Mutating a nanobody against a DUF3892 domain-containing protein

Target, a DUF3892 domain-containing protein from Bacilli: MIYASKIRMQAGKERDNKLTSIYSIYLEGSIKTADFYTKESIYDWLKDNPSIQVKVNISPYPLVIPEKRLNTKYVKSSPDYTGKDNLLNLPRE

Starting nanobody, numbered sequentially along the chain: QVQLVESGGGLVQAGGSLRLSCAASERTESYAAMGWFRQAPGKEREFVAAIIGSRGSTDYADSVKGRFTISRDNNKNTISLQMNSLKPEDTAVYYCAALSFPLVDWGESDARHWGQGTQVTVSS

Modelled complex:
């Protein structure tokens, strides 16, 4: 299983709470090279490979899914009723 | 779609050095990985080196470890391959490539986009 475990925000947006302000996401687990990968590269990968599953490393481990708004490629997850357990709740570096 | 243009190839004596460069039309960190493959006459294209992710982790074919160094300049949208201690068996066309996610070892099918290639010839 591949887990998203950290996020980096875009320069100048370090305090933003928007998915589109995420620059890169740390992927680990069943991946040969754990590293930060840009949200656009993850978007393209999940679109091209629908059987690949990436989970947010916060219980209950919701799926990361590709999302596009106008010309902006990004990724999202299912929040809980309080906004918990989405990508924005991951530790920031 | 990204366009990749290699430069820096040429003729060099054994034991010498060359530095290859690859200019990308898009930001190189927008791809999961970027790298170099090479193809000697009569052989299949083989993996040489990759730079991976936003932190720039590196991976090398065993035949080039300790001699070749891949690097990335995000400001110039370039990757480079410093090739030291060159041997005649390093003679090949070298290709820059935009690569898929690093789930397994790199093969030719993992390249999404290729450059045109640059010839490196190492004389004995």
């Amino acid at each position: 299983m591949i887990y998203a475990s950290k996020i980096r925000m875009q320069a100048g947006k370090e305090r933003d709470n928007k998915l589109t302000s995420i620059y890169s996401i740390y992927l680990e687990g069943s991946i040969k090279t754990a590293d930060f990968y840009t949200k656009e590269s993850i978007y393209d990968w999940l679109k091209d490979n629908p059987s690949i599953q990436v989970k947010v490393n916060i219980s209950p481990y919701p799926l990361v899914i590709p999302e596009k708004r106008l010309n902006t490629k990004y990724v999202k997850s299912s929040p809980d009723y309080t906004g918990k357990d989405n990508l924005l709740n991951l530790p920031r570096e | 779609q990204v366009q990749l243009v290699e430069s820096g190839g040429g003729l060099v004596q054994a034991g010498g050095s060359l530095r290859l460069s690859c200019a990308a039309s898009e930001r190189t960190e927008s791809y999961a990985a970027m790298g170099w493959f090479r193809q000697a006459p009569g052989k299949e294209r083989e993996f040489v080196a990759a730079i991976i992710g936003s932190r720039g982790s590196t991976d090398y074919a065993d035949s080039v470890k300790g001699r070749f160094t891949i690097s990335r300049d995000n400001n110039k949208n370039t990757i480079s391959l410093q090739m030291n201690s060159l041997k005649p068996e390093d003679t090949a066309v070298y290709y820059c490539a935009a690569l898929s996610f690093p789930l397994v070892d790199w093969g030719e099918s993992d390249a999404r986009h290729w450059g045109q290639g640059t010839q490196v010839t190492v004389s004995s």

Every structure described here, and every gain, loss or tie in binding, was computed rather than measured.

Round 1. S30R raised predicted binding. The binder's CDR1 serine had only grazed target T38 and S41. Arginine packed against target E40, formed a salt bridge with D44 and made a backbone hydrogen bond to T38, although it also approached the like-charged K73. A larger polar side chain may have suited this acidic stretch of helix, without the charge necessarily being responsible. S30R entered the parent sequence.

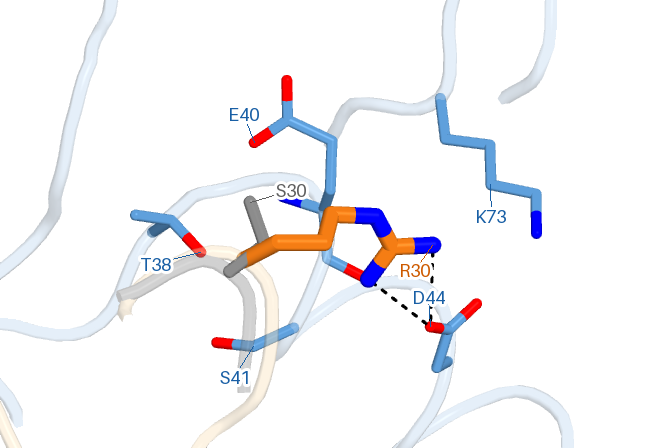
S30R with target T38, E40, S41, D44 and K73, showing the old side chain in gray, the new one in orange and target residues in blue. Dashes in these pictures mark polar contacts in a single prediction; the text goes by what most predictions agree on, which may be fewer bonds.

Round 2. When the binder underwent Y31L, its complex with the target was predicted to form far less readily. The CDR1 tyrosine had lightly touched target S41 and D44, whereas leucine made no lasting contact, and binder R30 lost its salt bridge to D44. Since the tyrosine did so little directly, its ring may have mattered for supporting the loop. The mutation was dropped.

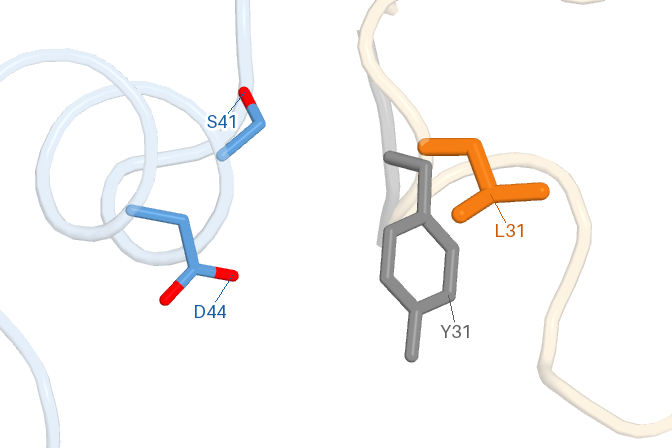
Y31L with target S41 and D44.

Round 3. F101W left the nanobody an about equally good binder in the prediction. The CDR3 phenylalanine had rested on a largely hydrophobic patch formed by target L27, Y37, S41, I42 and W45. Tryptophan stayed against W45, adding a backbone hydrogen bond there, but otherwise shifted to target I31, K32 and T33. The larger ring apparently traded one surface for another of similar value. The parent sequence kept F101.

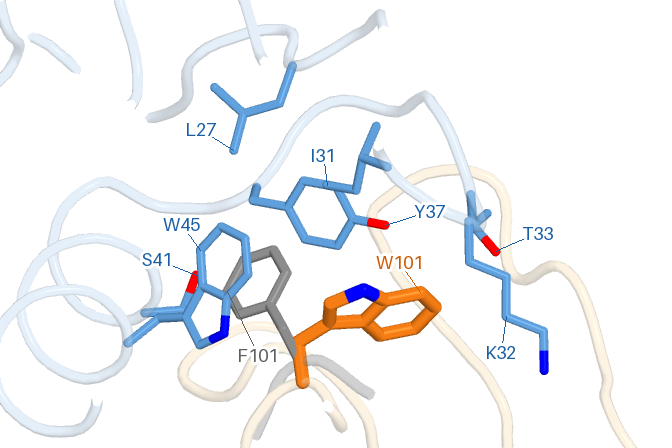
F101W with target L27, I31, K32, T33, Y37, S41 and W45.

Round 4. With A32N, the binder's predicted hold on the target loosened sharply. The CDR1 alanine had packed against target Y37. The asparagine variant could not be placed on the target reliably, so its contacts were unknown. A plausible reading was that the site had little room for anything beyond a methyl group, especially an amide needing hydrogen-bond partners. Alanine stayed.

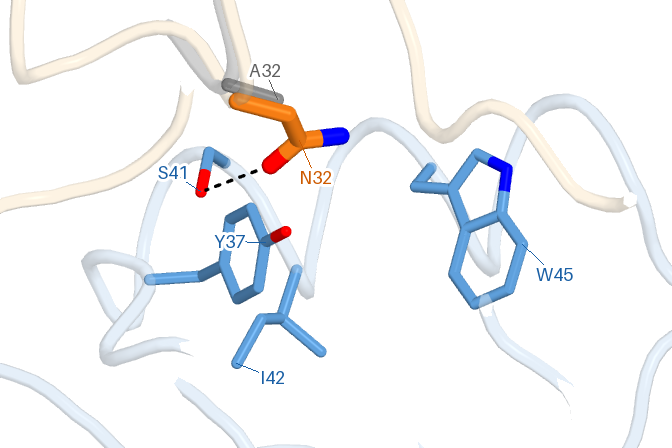
A32N with target Y37, S41, I42 and W45.

Round 5. For S54A, predicted binding went up. The CDR2 serine had hydrogen-bonded to target R8, while its backbone bonded to D35 and to the backbone of F36, on a target strand. Alanine gave up the R8 bond but kept the backbone bonds and the packing against F36. The hydroxyl was apparently dispensable, and a methyl group may have been easier to bury, though no new contact explained the gain. The parent sequence became S30R+S54A.

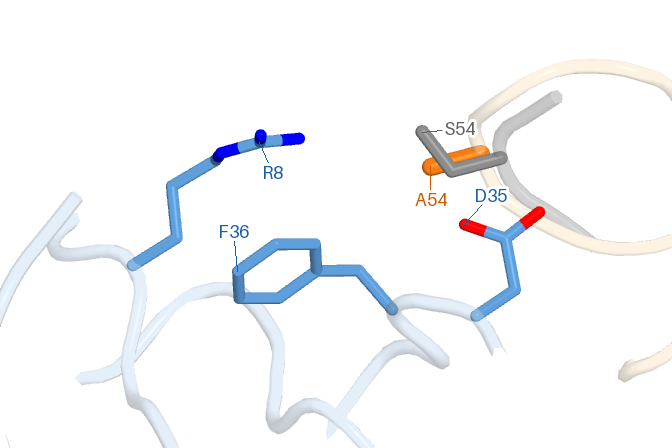
S54A with target R8, D35 and F36.

Round 6. Once the binder carried D59F, the complex was expected to form less readily. The CDR2 aspartate had made a salt bridge with target K32, and phenylalanine merely packed against that lysine. Binder P102 also lost its backbone hydrogen bond to K32, and binder E29 its bond to target Y23. The bulky ring may have disturbed the fit around the K32 loop, so the cost could not be assigned to the salt bridge alone. D59 was retained.

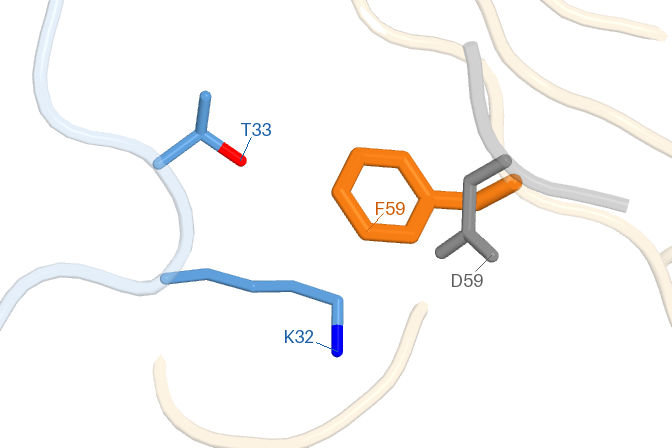
D59F with target K32 and T33.

Round 7. G53P made the nanobody a far weaker binder in the model. The CDR2 glycine had lain lightly against target D35, F36 and Y37, whereas proline only brushed Y23 in an altered pose. Binder A54 lost its backbone hydrogen bond to target D35, and CDR1 lost contacts with target Y23 and E40. Proline restricts backbone angles and probably prevented the shape that CDR2 needed beside the strand. The mutation was discarded.

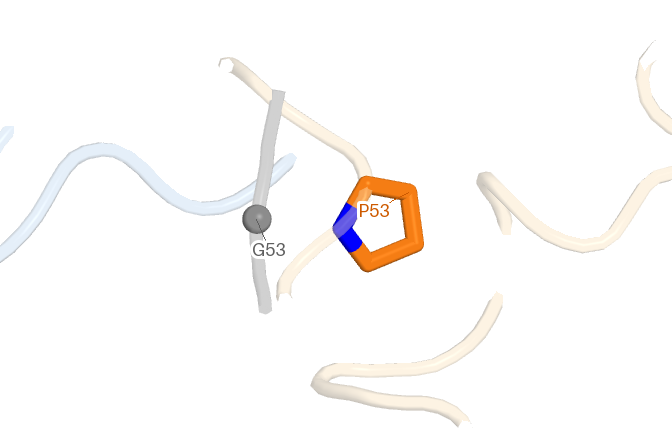
G53P, with the old binder laid onto the new pose and no target residue near enough to be drawn.

Round 8. With A32F, the modelled hold on the target became much looser. Where the binder's alanine had packed only on target Y37, phenylalanine also reached S41, I42 and W45. That surface already served binder F101, which now lost target L27 and Y37 and moved toward I31 and K32. The two rings seemed to compete for one patch. Together with A32N, this suggested that position 32 needed to remain small, and the parent sequence was unchanged.

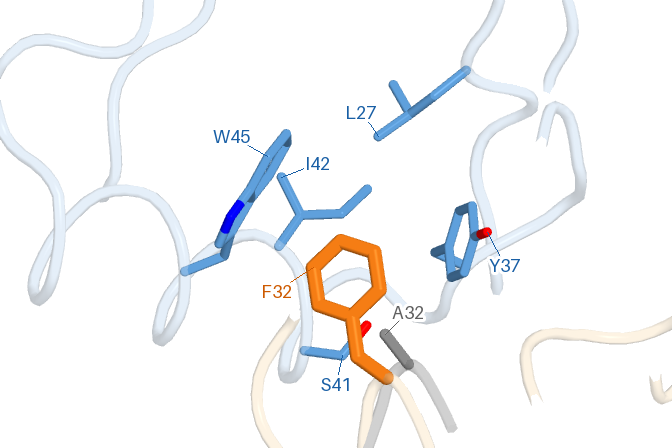
A32F with target L27, Y37, S41, I42 and W45.

Round 9. On making V104G, predicted binding rose. Both valine and glycine at this CDR3 position made only glancing contact with target K32. Nearby, binder P102 gained packing against target T33, while binder D59 lost its salt bridge to K32. Removing the branched side chain may have let CDR3 settle better against the target loop, although the contacts offered only a partial explanation. The parent sequence became S30R+S54A+V104G.

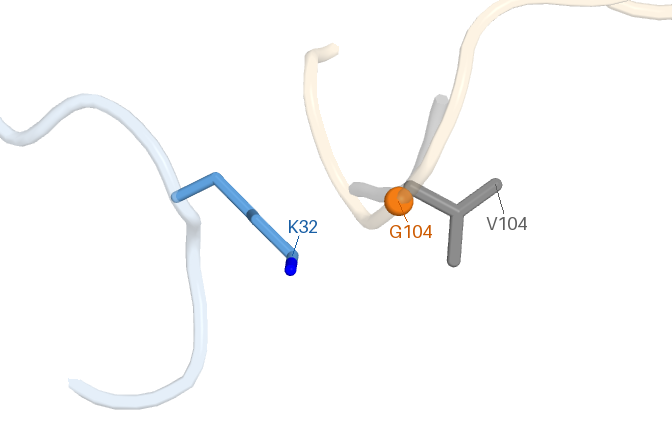
V104G with target K32.

Round 10. After A54P, the complex was predicted to form much less readily. The binder's alanine had made backbone hydrogen bonds to target D35 and F36. Proline packed against target Y23, F36, Y37 and T38 but made neither bond, and binder R27 and R30 lost contacts with target E40. Unlike serine and alanine, proline has no backbone NH to donate, which probably spoiled the pairing with the strand. A54 was kept.

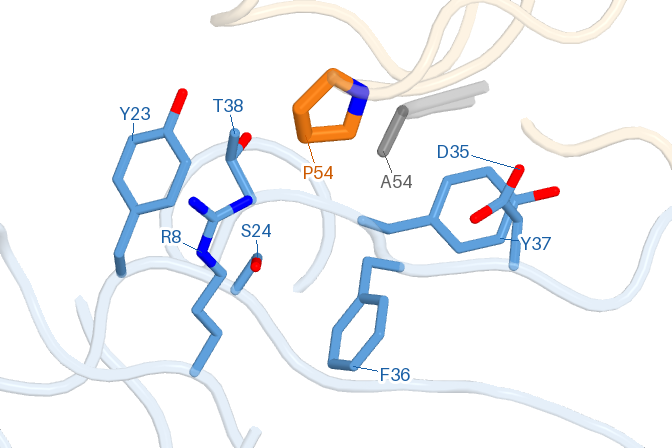
A54P with target R8, Y23, S24, D35, F36, Y37 and T38.

Round 11. R30N left the binder about as strong as before, by prediction. Arginine had engaged target E40 and D44, while asparagine only skimmed T38, E40, S41 and D44. The salt bridge to D44 disappeared, but so did the positive charge near target K73, and these effects may have offset each other. The tie cautioned against crediting the first round's gain to the salt bridge alone. The parent sequence kept R30.

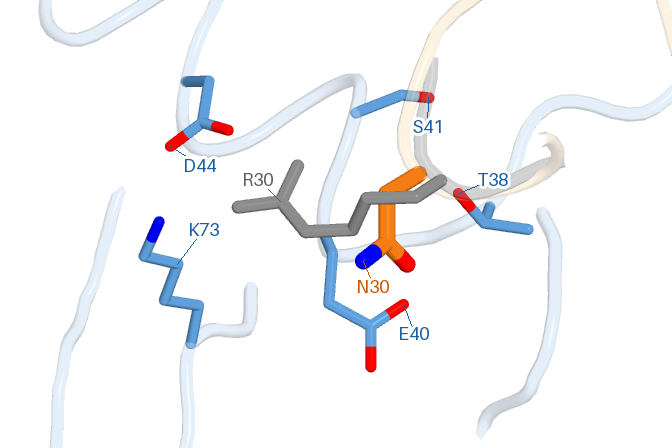
R30N with target T38, E40, S41, D44 and K73.

Round 12. With P102G, the binder's computed hold on the target loosened. The CDR3 proline had packed against target I31, T33 and Y37 and made a backbone-to-backbone hydrogen bond with K32. Glycine was left with a faint touch on K32, and the return of binder D59's salt bridge did not compensate. The proline ring probably supplied both nonpolar surface and a well-defined backbone shape, and it was retained.

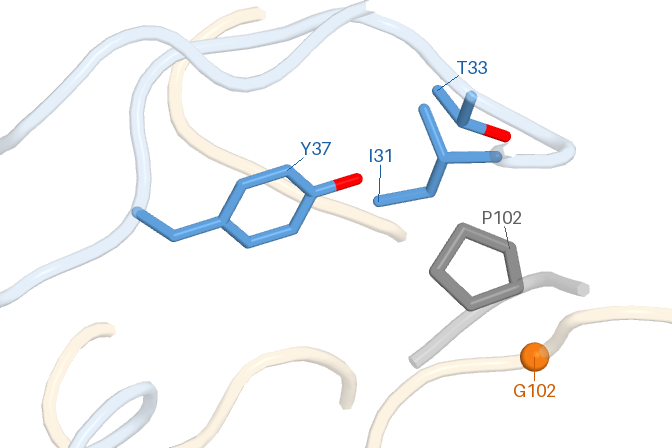
P102G with target I31, T33 and Y37.

Round 13. For F101R, predicted binding went down. Of the patch that the binder's phenylalanine had covered, arginine kept only target W45. Binder A32 also came away from target Y37, and binder P102 lost its backbone bond to K32. Since tryptophan had been tolerated here, the site appeared to favor a broad aromatic face over a flexible, charged chain. F101 stayed.

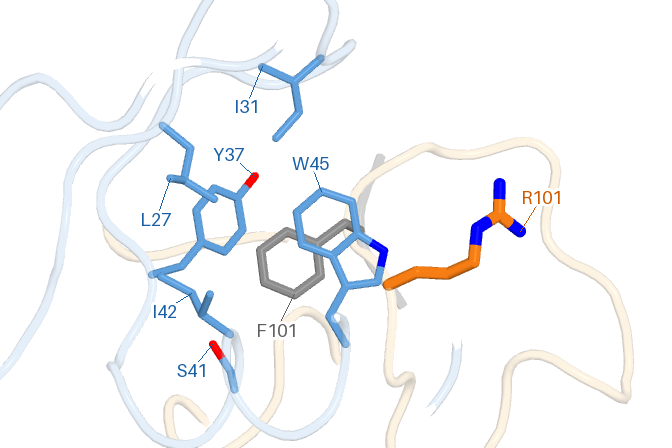
F101R with target L27, I31, Y37, S41, I42 and W45.

Round 14. When the binder underwent R55Y, the complex was expected to form about as readily. The CDR2 arginine had hydrogen-bonded to the backbone of target A34. Tyrosine instead bonded to target R8 and E93 and added packing on F36, while both residues packed on D35 and bonded to it through their backbone. Elsewhere, salt bridges from binder R27 to target E40 and from binder R112 to target D44 were lost. Gains and losses seemed to balance, and R55 remained.

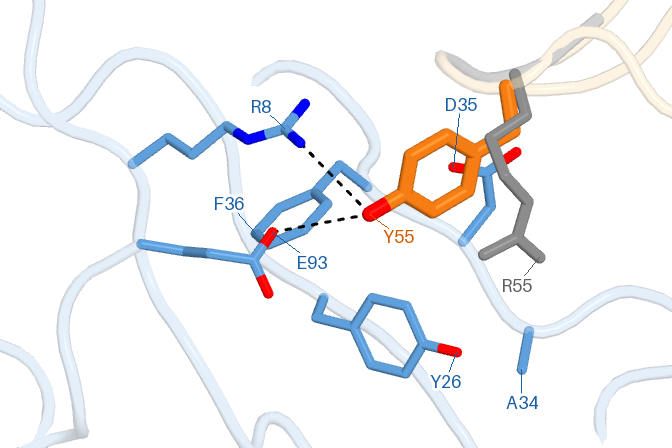
R55Y with target R8, Y26, A34, D35, F36 and E93.

Round 15. S100Y left the nanobody a weaker predicted binder. The CDR3 serine had scarcely met target W45, whereas tyrosine packed on W45 and D48 and hydrogen-bonded to D48. However, binder P102 lost its packing against target I31, T33 and Y37. The large ring probably displaced CDR3, winning contacts on the helix at the expense of more valuable ones. The mutation was not carried forward.

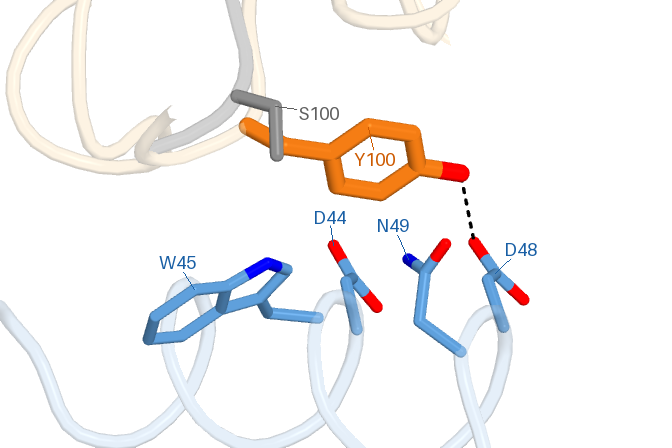
S100Y with target D44, W45, D48 and N49.

Round 16. With R27F, the predicted hold on the target was essentially unchanged. The CDR1 arginine had made a hydrogen bond to target Y23 and a salt bridge with E40, and phenylalanine replaced these with packing against T38. The polar contacts may have been worth little because water competes for such groups, allowing modest packing to substitute. The parent sequence kept R27.

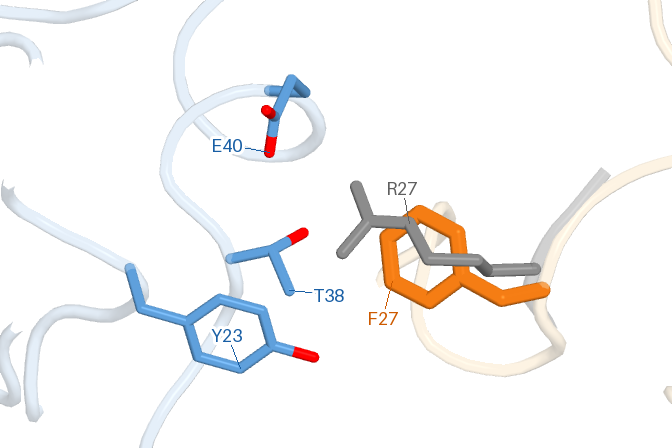
R27F with target Y23, T38 and E40.

The best design overall was S30R+S54A+V104G, which had a confidently modelled interface and was predicted to bind far better than the starting nanobody.

Final sequence: QVQLVESGGGLVQAGGSLRLSCAASERTERYAAMGWFRQAPGKEREFVAAIIGARGSTDYADSVKGRFTISRDNNKNTISLQMNSLKPEDTAVYYCAALSFPLGDWGESDARHWGQGTQVTVSS

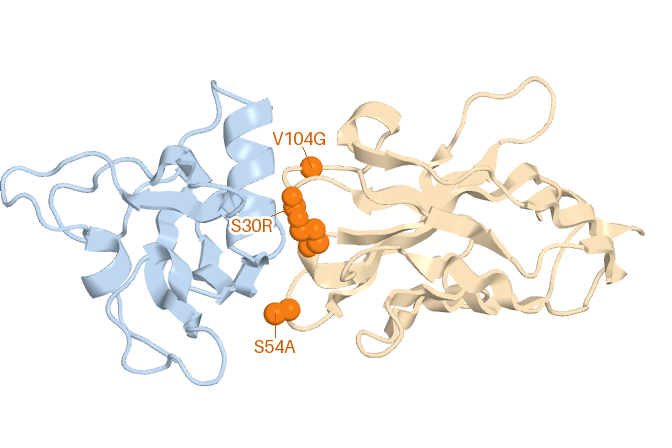
The final complex, with the target in pale blue, the binder in pale orange and the side chains that differ from the start as orange spheres.

Against this target, the predictions favored an aromatic residue at binder position 101, with phenylalanine covering target L27, Y37, S41, I42 and W45. Beside it, they favored binder P102 against the target's I31 to T33 loop, with glycine over valine at 104. In CDR2, they favored G53 and a small residue at 54, alanine over serine, whose backbone could bond to target D35 and F36, along with aspartate over phenylalanine at 59. In CDR1, they favored keeping Y31 and a small A32 against target Y37. Binder position 30 did better with arginine than serine, though asparagine served about as well, and positions 27 and 55 accepted either arginine or the aromatic residue tried.

The changes to avoid, according to the predictions, were proline at binder 53 or 54, added bulk at 32 or 100, arginine at 101, and removal of the ring at 31 or 102. Additional contacts at a mutated residue did not pay when they came at the cost of the CDR3 packing or the CDR2 backbone bonds.